User: A phenylalanine sits amid the helical binding site on the conjugal transfer protein TraR from Micromonosporaceae. How does this nanobody meet it?

Target: MLSRQDQLDALRAVLEEQFQRQTEELTELTVYSGDPERNGYDPHEIATRIATTRQTLAETTQALQRMAEGTYGRCEECQADIPVERLEIRPQARYCVACQRVRSA

Starting nanobody: QVQLQESGGGLVQAGGSLRLSCAASGSISIIIRTGWYRQAPGKLRELVAAIVIFGSKFYADSVKGRFTISRDNAKNTVYLQMNSLKAEDTAVYYCNAINIFGEEAPQYWGQGTQVTVSS

Structure prediction before any mutation:
Amino acid sequence: MLSRQDQLDALRAVLEEQFQRQTEELTELTVYSGDPERNGYDPHEIATRIATTRQTLAETTQALQRMAEGTYGRCEECQADIPVERLEIRPQARYCVACQRVRSA
Amino acid sequence: QVQLQESGGGLVQAGGSLRLSCAASGSISIIIRTGWYRQAPGKLRELVAAIVIFGSKFYADSVKGRFTISRDNAKNTVYLQMNSLKAEDTAVYYCNAINIFGEEAPQYWGQGTQVTVSS
Repeated sequence: MLSRQDQLDALRAVLEEQFQRQTEELTELTVYSGDPERNGYDPHEIATRIATTRQTLAETTQALQRMAEGTYGRCEECQADIPVERLEIRPQARYCVACQRVRSA
Repeated sequence: QVQLQESGGGLVQAGGSLRLSCAASGSISIIIRTGWYRQAPGKLRELVAAIVIFGSKFYADSVKGRFTISRDNAKNTVYLQMNSLKAEDTAVYYCNAINIFGEEAPQYWGQGTQVTVSS
């Protein structure tokens, strides 16, 4: 039986994999979009993808920072444990379902 | 802004070793990953090794067991120790740093350092 900490440690590997993919995507977008001979790239679409990737990478980085600080998996509003099944779906989550619902309303 | 300065490249015989250095200066507190890419003539630039702010390391399959990336935070320098070098490691090696916070550019590149491995 995995403890809660063991389950959270497994999510570190998921977040590190996401970090790697997101940095690779960012590099591809910035290296290839700067090539004046590259066909098929719309500058507005590329700028939008760079901005989106930067935001996603920031969320992944901040989740890993919370792991390093020992606060990962706690709702930042109510301080309750975020259910592991919610973190398995969205490892970047900062709020429990209830608090997220209020913030999204 | 971040500035990256590579050093340590050169000519070495197969089986030999080199250590590359990438010294960072400027707004370095917001760098989340530093890595080494290489580009051989006629090939695409490829990621060789990287070290992230949290200490995790990545290596391309072709260099695992032969190359080691490390960081000296006091000197703001990332090293690539390259052992058991092969002719196929011949390339220009580029240091790369990723910064995603603030309004600064998302990536910075060094000018590259040539590594040549002779048979």

Reply: The structures and changes in binding described here are all computed, not measured. With each chain numbered sequentially, that residue is target Phe19, surrounded by binder Ile32, Arg33 and Val52. CDR3 covers a neighbouring patch around target Leu26, Arg54 and Leu57. Each trial is compared with the parent, the best design so far.

User: What do Arg33→His and Ile100→Thr do?

Reply: They are predicted to destabilize the complex greatly. In the parent, Arg33 in CDR1 touches target Phe19 and hydrogen-bonds to Thr23, while Ile100 in CDR3 covers target Leu57 and Ala58. The variant cannot be placed reliably, so its contacts are unknown.

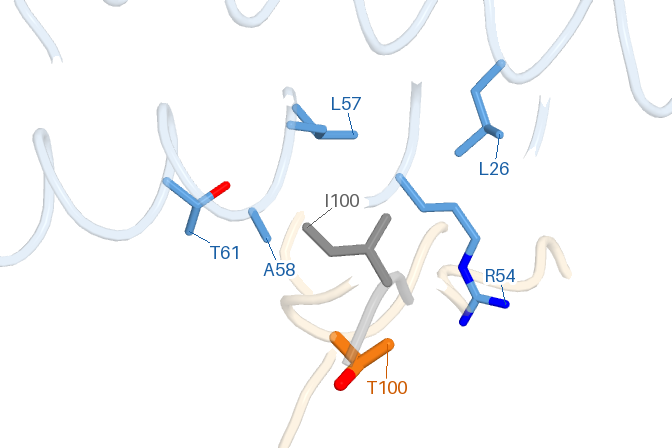
Ile100→Thr overlaid on the parent's pose, old side chain gray and new orange, with target Leu57 and Ala58 in blue. In every panel, a dashed line is a polar contact in that particular model; the description keeps to bonds found in a majority of the models.

User: And Ile32→Leu with Ile100→Met?

Reply: Predicted binding is weaker. Leu32 in CDR1 keeps target Phe19 but loses Leu57, and Met100 leaves target Leu57 and Ala58, only grazing Thr61. Both remain hydrophobic, which suggests that shape matters.

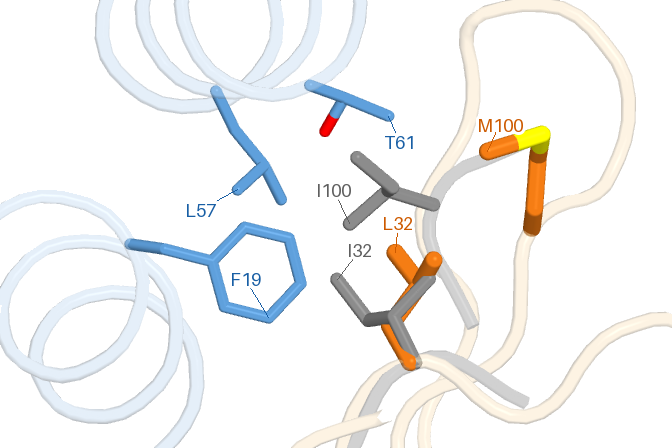
Ile100→Met and Ile32→Leu near target Phe19, Leu57 and Thr61.

User: What about Arg33→Ala and Ser56→Phe?

Reply: Predicted binding is essentially unchanged, so the parent stays. Ala33 gives up target Phe19 and Thr23. In CDR2, Phe56 trades a hydrogen bond to target Glu16 for packing against Glu16, Phe19 and Leu64. Gains and losses may cancel.

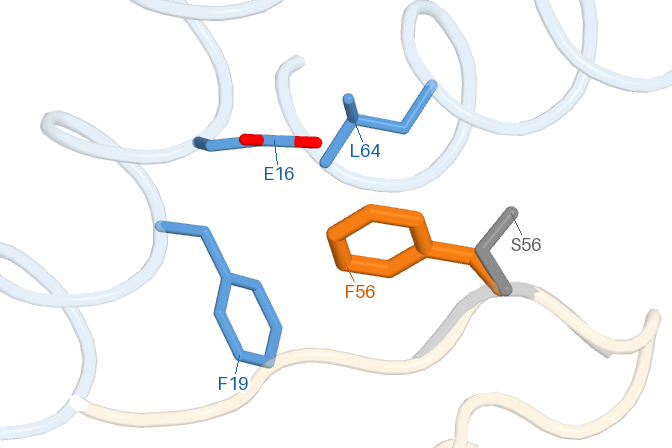
Ser56→Phe beside target Glu16, Phe19 and Leu64.

User: How do Ile32→Leu and Ser56→Ala fare?

Reply: They are expected to reduce affinity. This time Leu32 keeps target Leu57 and loses Phe19, while Ala56 lacks the hydroxyl that bonds to target Glu16. Isoleucine seems better shaped than leucine to bridge the two hydrophobic residues.

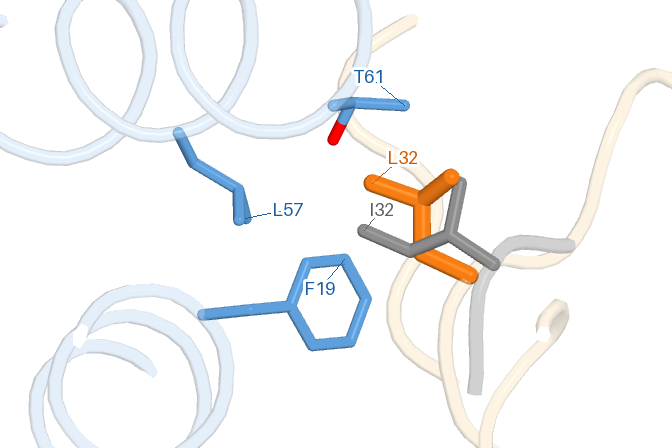
Ile32→Leu with target Phe19, Leu57 and Thr61.

User: Phe58→Tyr with Ala105→Gly?

Reply: The predicted effect is strongly negative. The parent's Phe58 in CDR2 rests on target Gln20, and Ala105 in CDR3 has no lasting contact. Glycine might loosen the loop, but there is no dependable structure to explain the result.

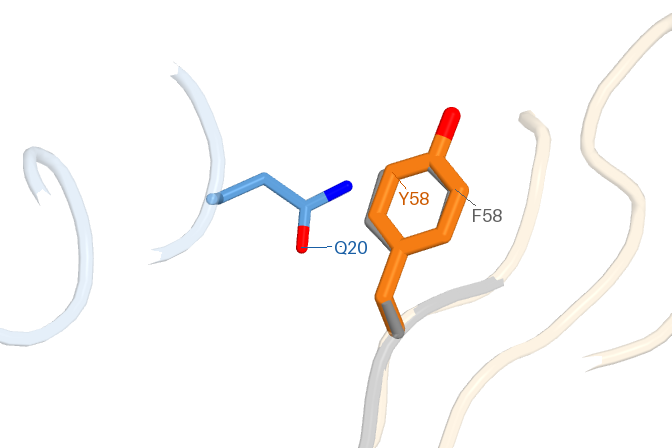
Phe58→Tyr overlaid on the parent's pose by target Gln20.

User: What follows from Phe54→His and Ile98→Gln?

Reply: They are predicted to impair binding severely. Phe54 in CDR2 lies against target Thr61, Leu64 and Gln65, and Ile98 in CDR3 against target Thr23. Polar replacements may be costly to bury, though the variant's placement is uncertain.

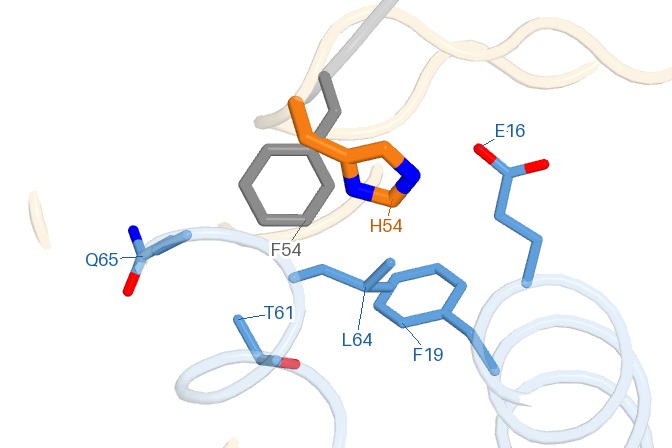
Phe54→His near target Thr61, Leu64 and Gln65.

User: And Phe58→Leu with Ile98→Asn?

Reply: Predicted binding is far weaker, with no trustworthy pose. The side chains meeting target Gln20 and Thr23 both shrink, and position 98 again turns polar. Either substitution could be responsible.

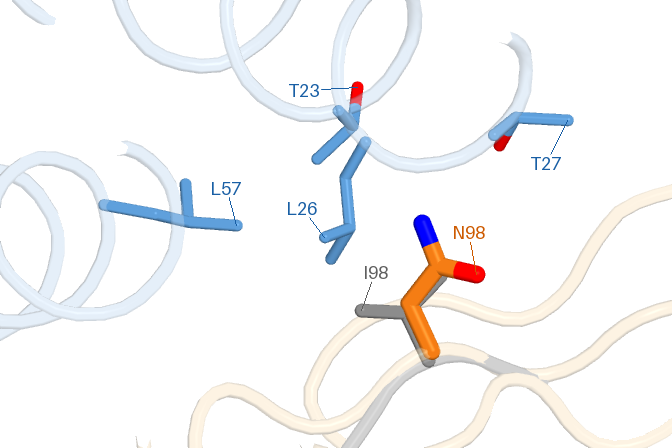
Ile98→Asn overlaid on the parent's pose near target Thr23, Leu26 and Thr27.

User: Phe54→Gln and Glu104→Tyr?

Reply: This pair is expected to reduce affinity sharply. It removes the ring beside target Leu64 and changes a CDR3 residue that makes a backbone hydrogen bond with target Arg54. The model is too uncertain to show what survives.

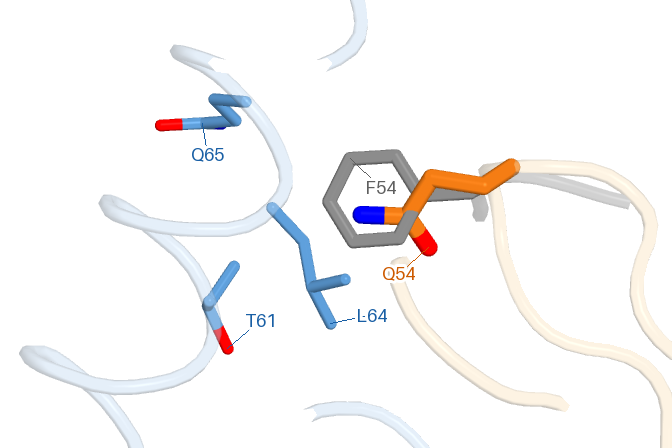
Phe54→Gln overlaid on the parent's pose by target Thr61, Leu64 and Gln65.

User: What about Arg33→Phe and Phe54→Leu?

Reply: They are predicted to destabilize the complex markedly, and no reliable arrangement emerges. Phe33 cannot reproduce arginine's side-chain hydrogen bonding, and Leu54 offers less surface to target Thr61, Leu64 and Gln65, but the cause remains unclear.

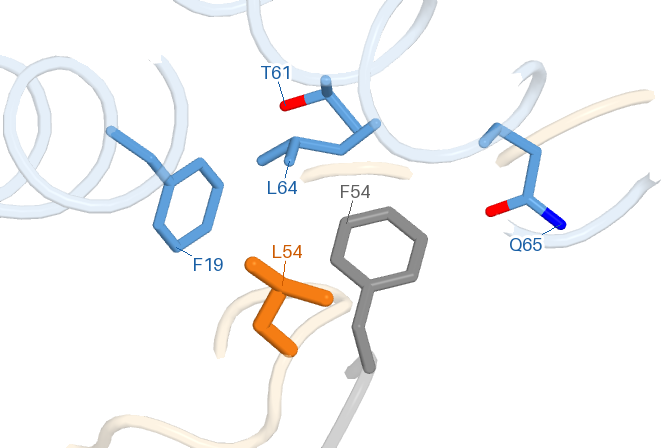
Phe54→Leu with target Phe19, Thr61, Leu64 and Gln65.

User: How about Phe54→Val and Gln107→Leu?

Reply: They are predicted to improve binding, and this variant becomes the parent. Val54 keeps target Leu64 and Gln65, while binder Ile32 takes over the contact with Thr61. Leu107 in CDR3 still touches target Thr27 but gives up hydrogen bonds to Thr27, Thr30 and the Leu26 backbone. Those bonds may be worth little in competition with water, although neither substitution can be credited alone.

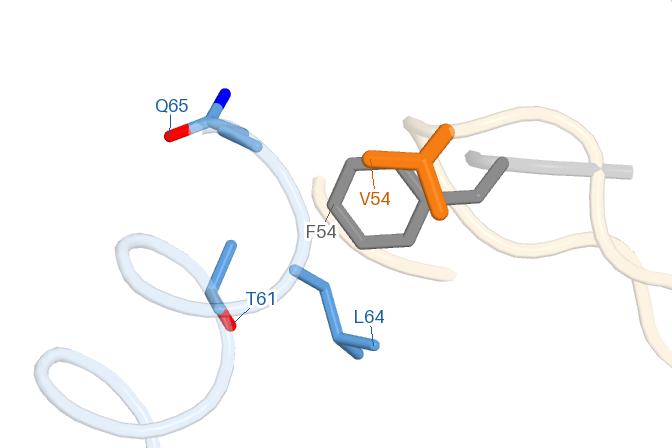
Phe54→Val beside target Thr61, Leu64 and Gln65.

User: What do Ile100→Phe and Ala105→Val do?

Reply: Predicted binding is much weaker. Residue 100 moves off target Arg54 and Leu57 toward Thr61, Gln62 and Gln65, while the previously free position 105 settles on target Leu57 and Ala58. The nanobody shifts and CDR2 loses target Glu16, Leu64 and Gln65, perhaps because CDR3 is overfilled.

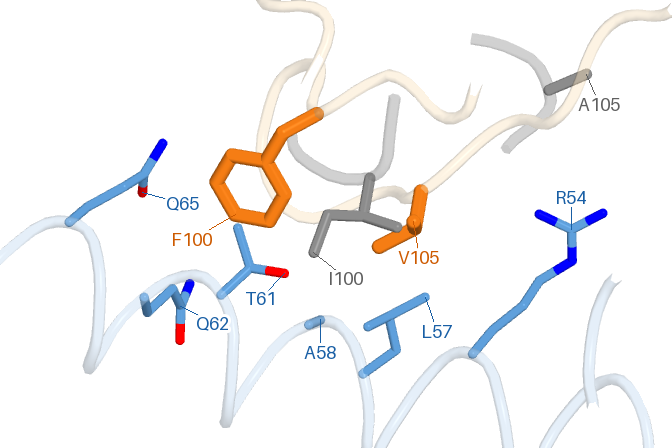
Ile100→Phe and Ala105→Val with target Arg54, Leu57, Ala58 and Thr61.

User: Ile98→Leu with Leu107→Phe?

Reply: The predicted effect is large and negative. Leu98 merely brushes target Thr23, where isoleucine packs, while Phe107 spreads from target Thr27 onto Thr23 and Leu26. Binder Ile32 also loses target Leu57. The ring may crowd its neighbour.

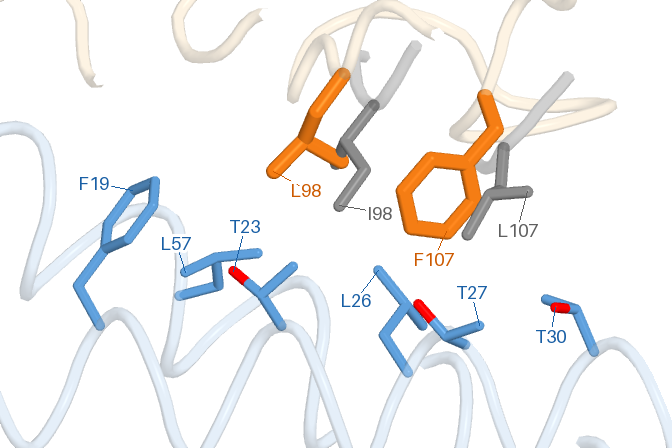
Leu107→Phe and Ile98→Leu near target Thr23, Leu26 and Thr27.

User: And Phe58→Arg with Ala105→Val?

Reply: They are predicted to impair binding greatly. Arg58 exchanges packing on target Gln20 for a salt bridge with Glu24, and Val105 gains target Arg54, Leu57 and Ala58. However, the pose moves, separating binder Arg33 from target Phe19 and binder Val54 from target Leu64 and Gln65. The new contacts apparently do not compensate.

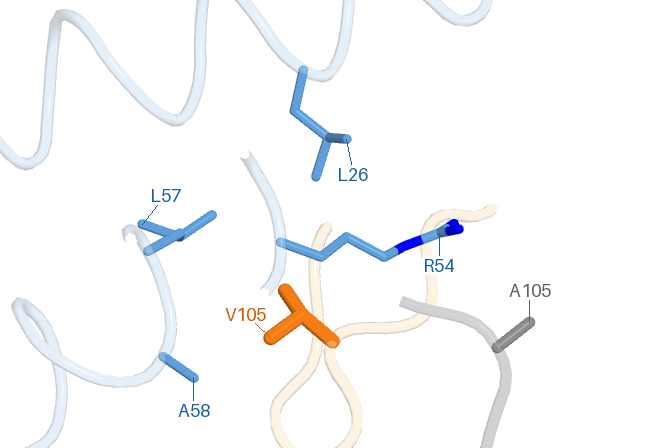
Ala105→Val beside target Arg54, Leu57 and Ala58.

User: What about Val54→Phe with Ala105→Val?

Reply: They are expected to reduce affinity. Phe54 keeps target Leu64 and swaps Gln65 for Phe19. Val105 takes target Leu57 and Ala58 from binder Ile100. All three Val105 variants shift the pose, suggesting that it competes with residue 100 for this patch.

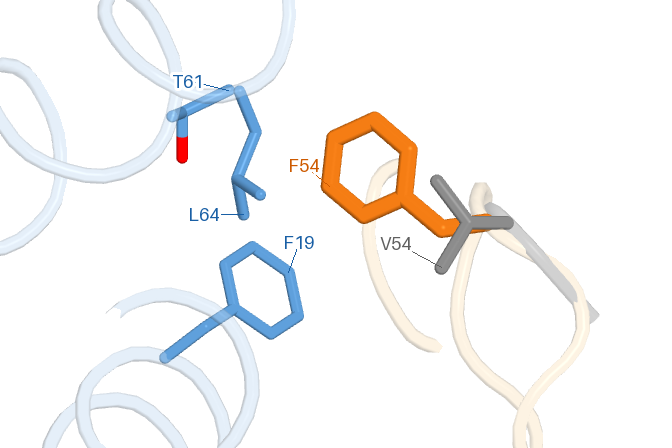
Val54→Phe near target Phe19, Thr61 and Leu64.

User: Ile100→Val and Leu107→Val?

Reply: Together they are predicted to stabilize the complex, and both carry forward. Val100 preserves the packing against target Arg54, Leu57 and Ala58, though a backbone hydrogen bond to Arg54 drops out. Val107 moves from target Thr27 to Leu26 and Thr30. Short, beta-branched side chains may fit these helices with less flexibility to lose.

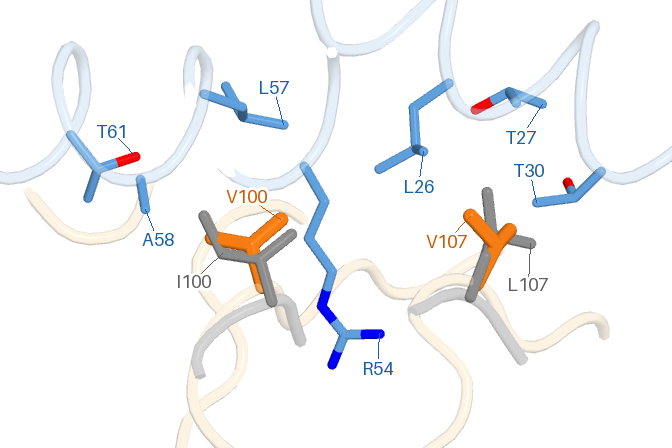
Ile100→Val and Leu107→Val with target Leu26, Thr30, Arg54 and Leu57.

User: How do Val100→Tyr and Phe101→Ser fare?

Reply: Predicted binding is far weaker. Tyr100 loses target Arg54 and Leu57, lying on Ala58 and Thr61, while Ser101 forfeits the ring's contacts with target Ala58, Thr61 and Gln62. The nanobody shifts, so tyrosine seems unable to stand in for the neighbouring ring.

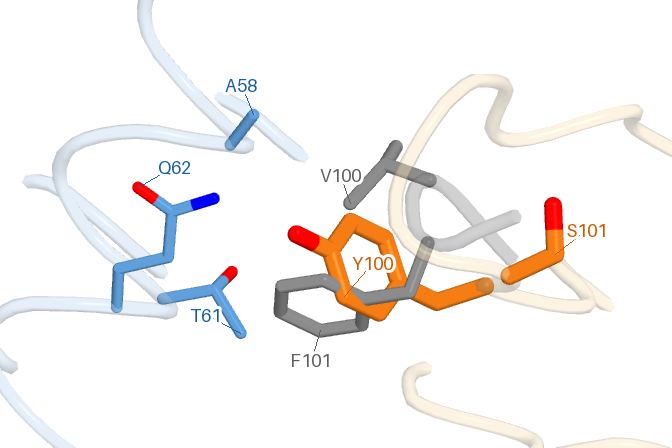
Val100→Tyr and Phe101→Ser by target Ala58, Thr61 and Gln62.

User: And Val52→Asn with Phe58→Ser?

Reply: They are expected to enhance affinity, giving a new parent. Asn52 in CDR2 retains the contact with target Phe19 and adds a hydrogen bond to Glu16. Ser58 only skims target Gln20, and binder Ile53 gains target Gln65. An amide donating to a carboxylate is a plausible benefit, but this trial does not isolate it.

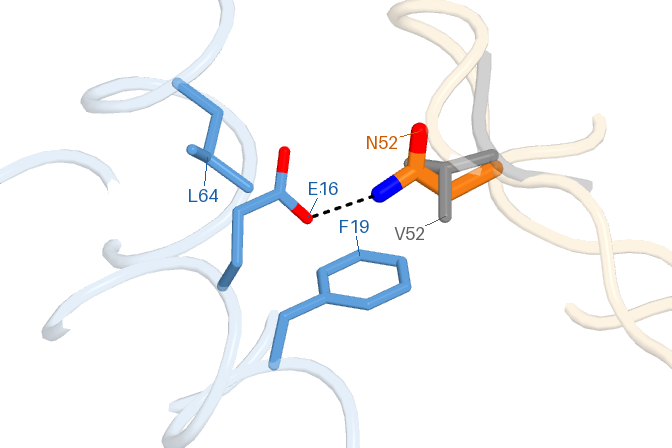
Val52→Asn with target Glu16, Phe19 and Leu64.

User: Which design is best overall?

Reply: That new parent, whose predicted binding is far stronger than the starting design's. It carries Val52→Asn, Phe54→Val, Phe58→Ser, Ile100→Val and Gln107→Val, the last by way of leucine.

Final nanobody: QVQLQESGGGLVQAGGSLRLSCAASGSISIIIRTGWYRQAPGKLRELVAAINIVGSKSYADSVKGRFTISRDNAKNTVYLQMNSLKAEDTAVYYCNAINVFGEEAPVYWGQGTQVTVSS

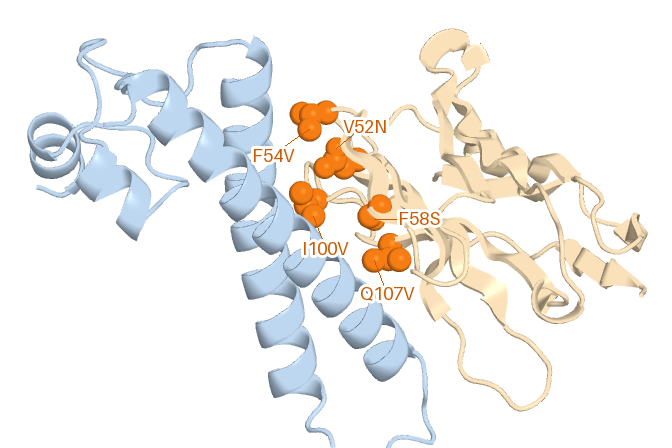
The final complex, with the target pale blue, the binder pale orange and the changed side chains as orange spheres.

User: What does this target want from a binder?

Reply: The predictions favor compact hydrophobic packing with polar partners for target Glu16, although paired substitutions leave individual preferences tentative. Binder Ile32 bridges target Phe19 and Leu57, binder Arg33 and Ile98 cover target Thr23, and binder Asn52 and Ser56 hydrogen-bond to Glu16.

Valine suits position 54 against target Leu64, position 100 against target Leu57 and Ala58, and position 107 against target Leu26 and Thr30. Binder Phe101 supplies a ring over target Ala58, Thr61 and Gln62, while position 58 can be a small serine alongside Asn52.

The predictions argue against leucine at 32, polar residues at 98, aromatic rings at 100 or 107, and valine at 105, especially where a new local contact pulls the rest of the interface out of place.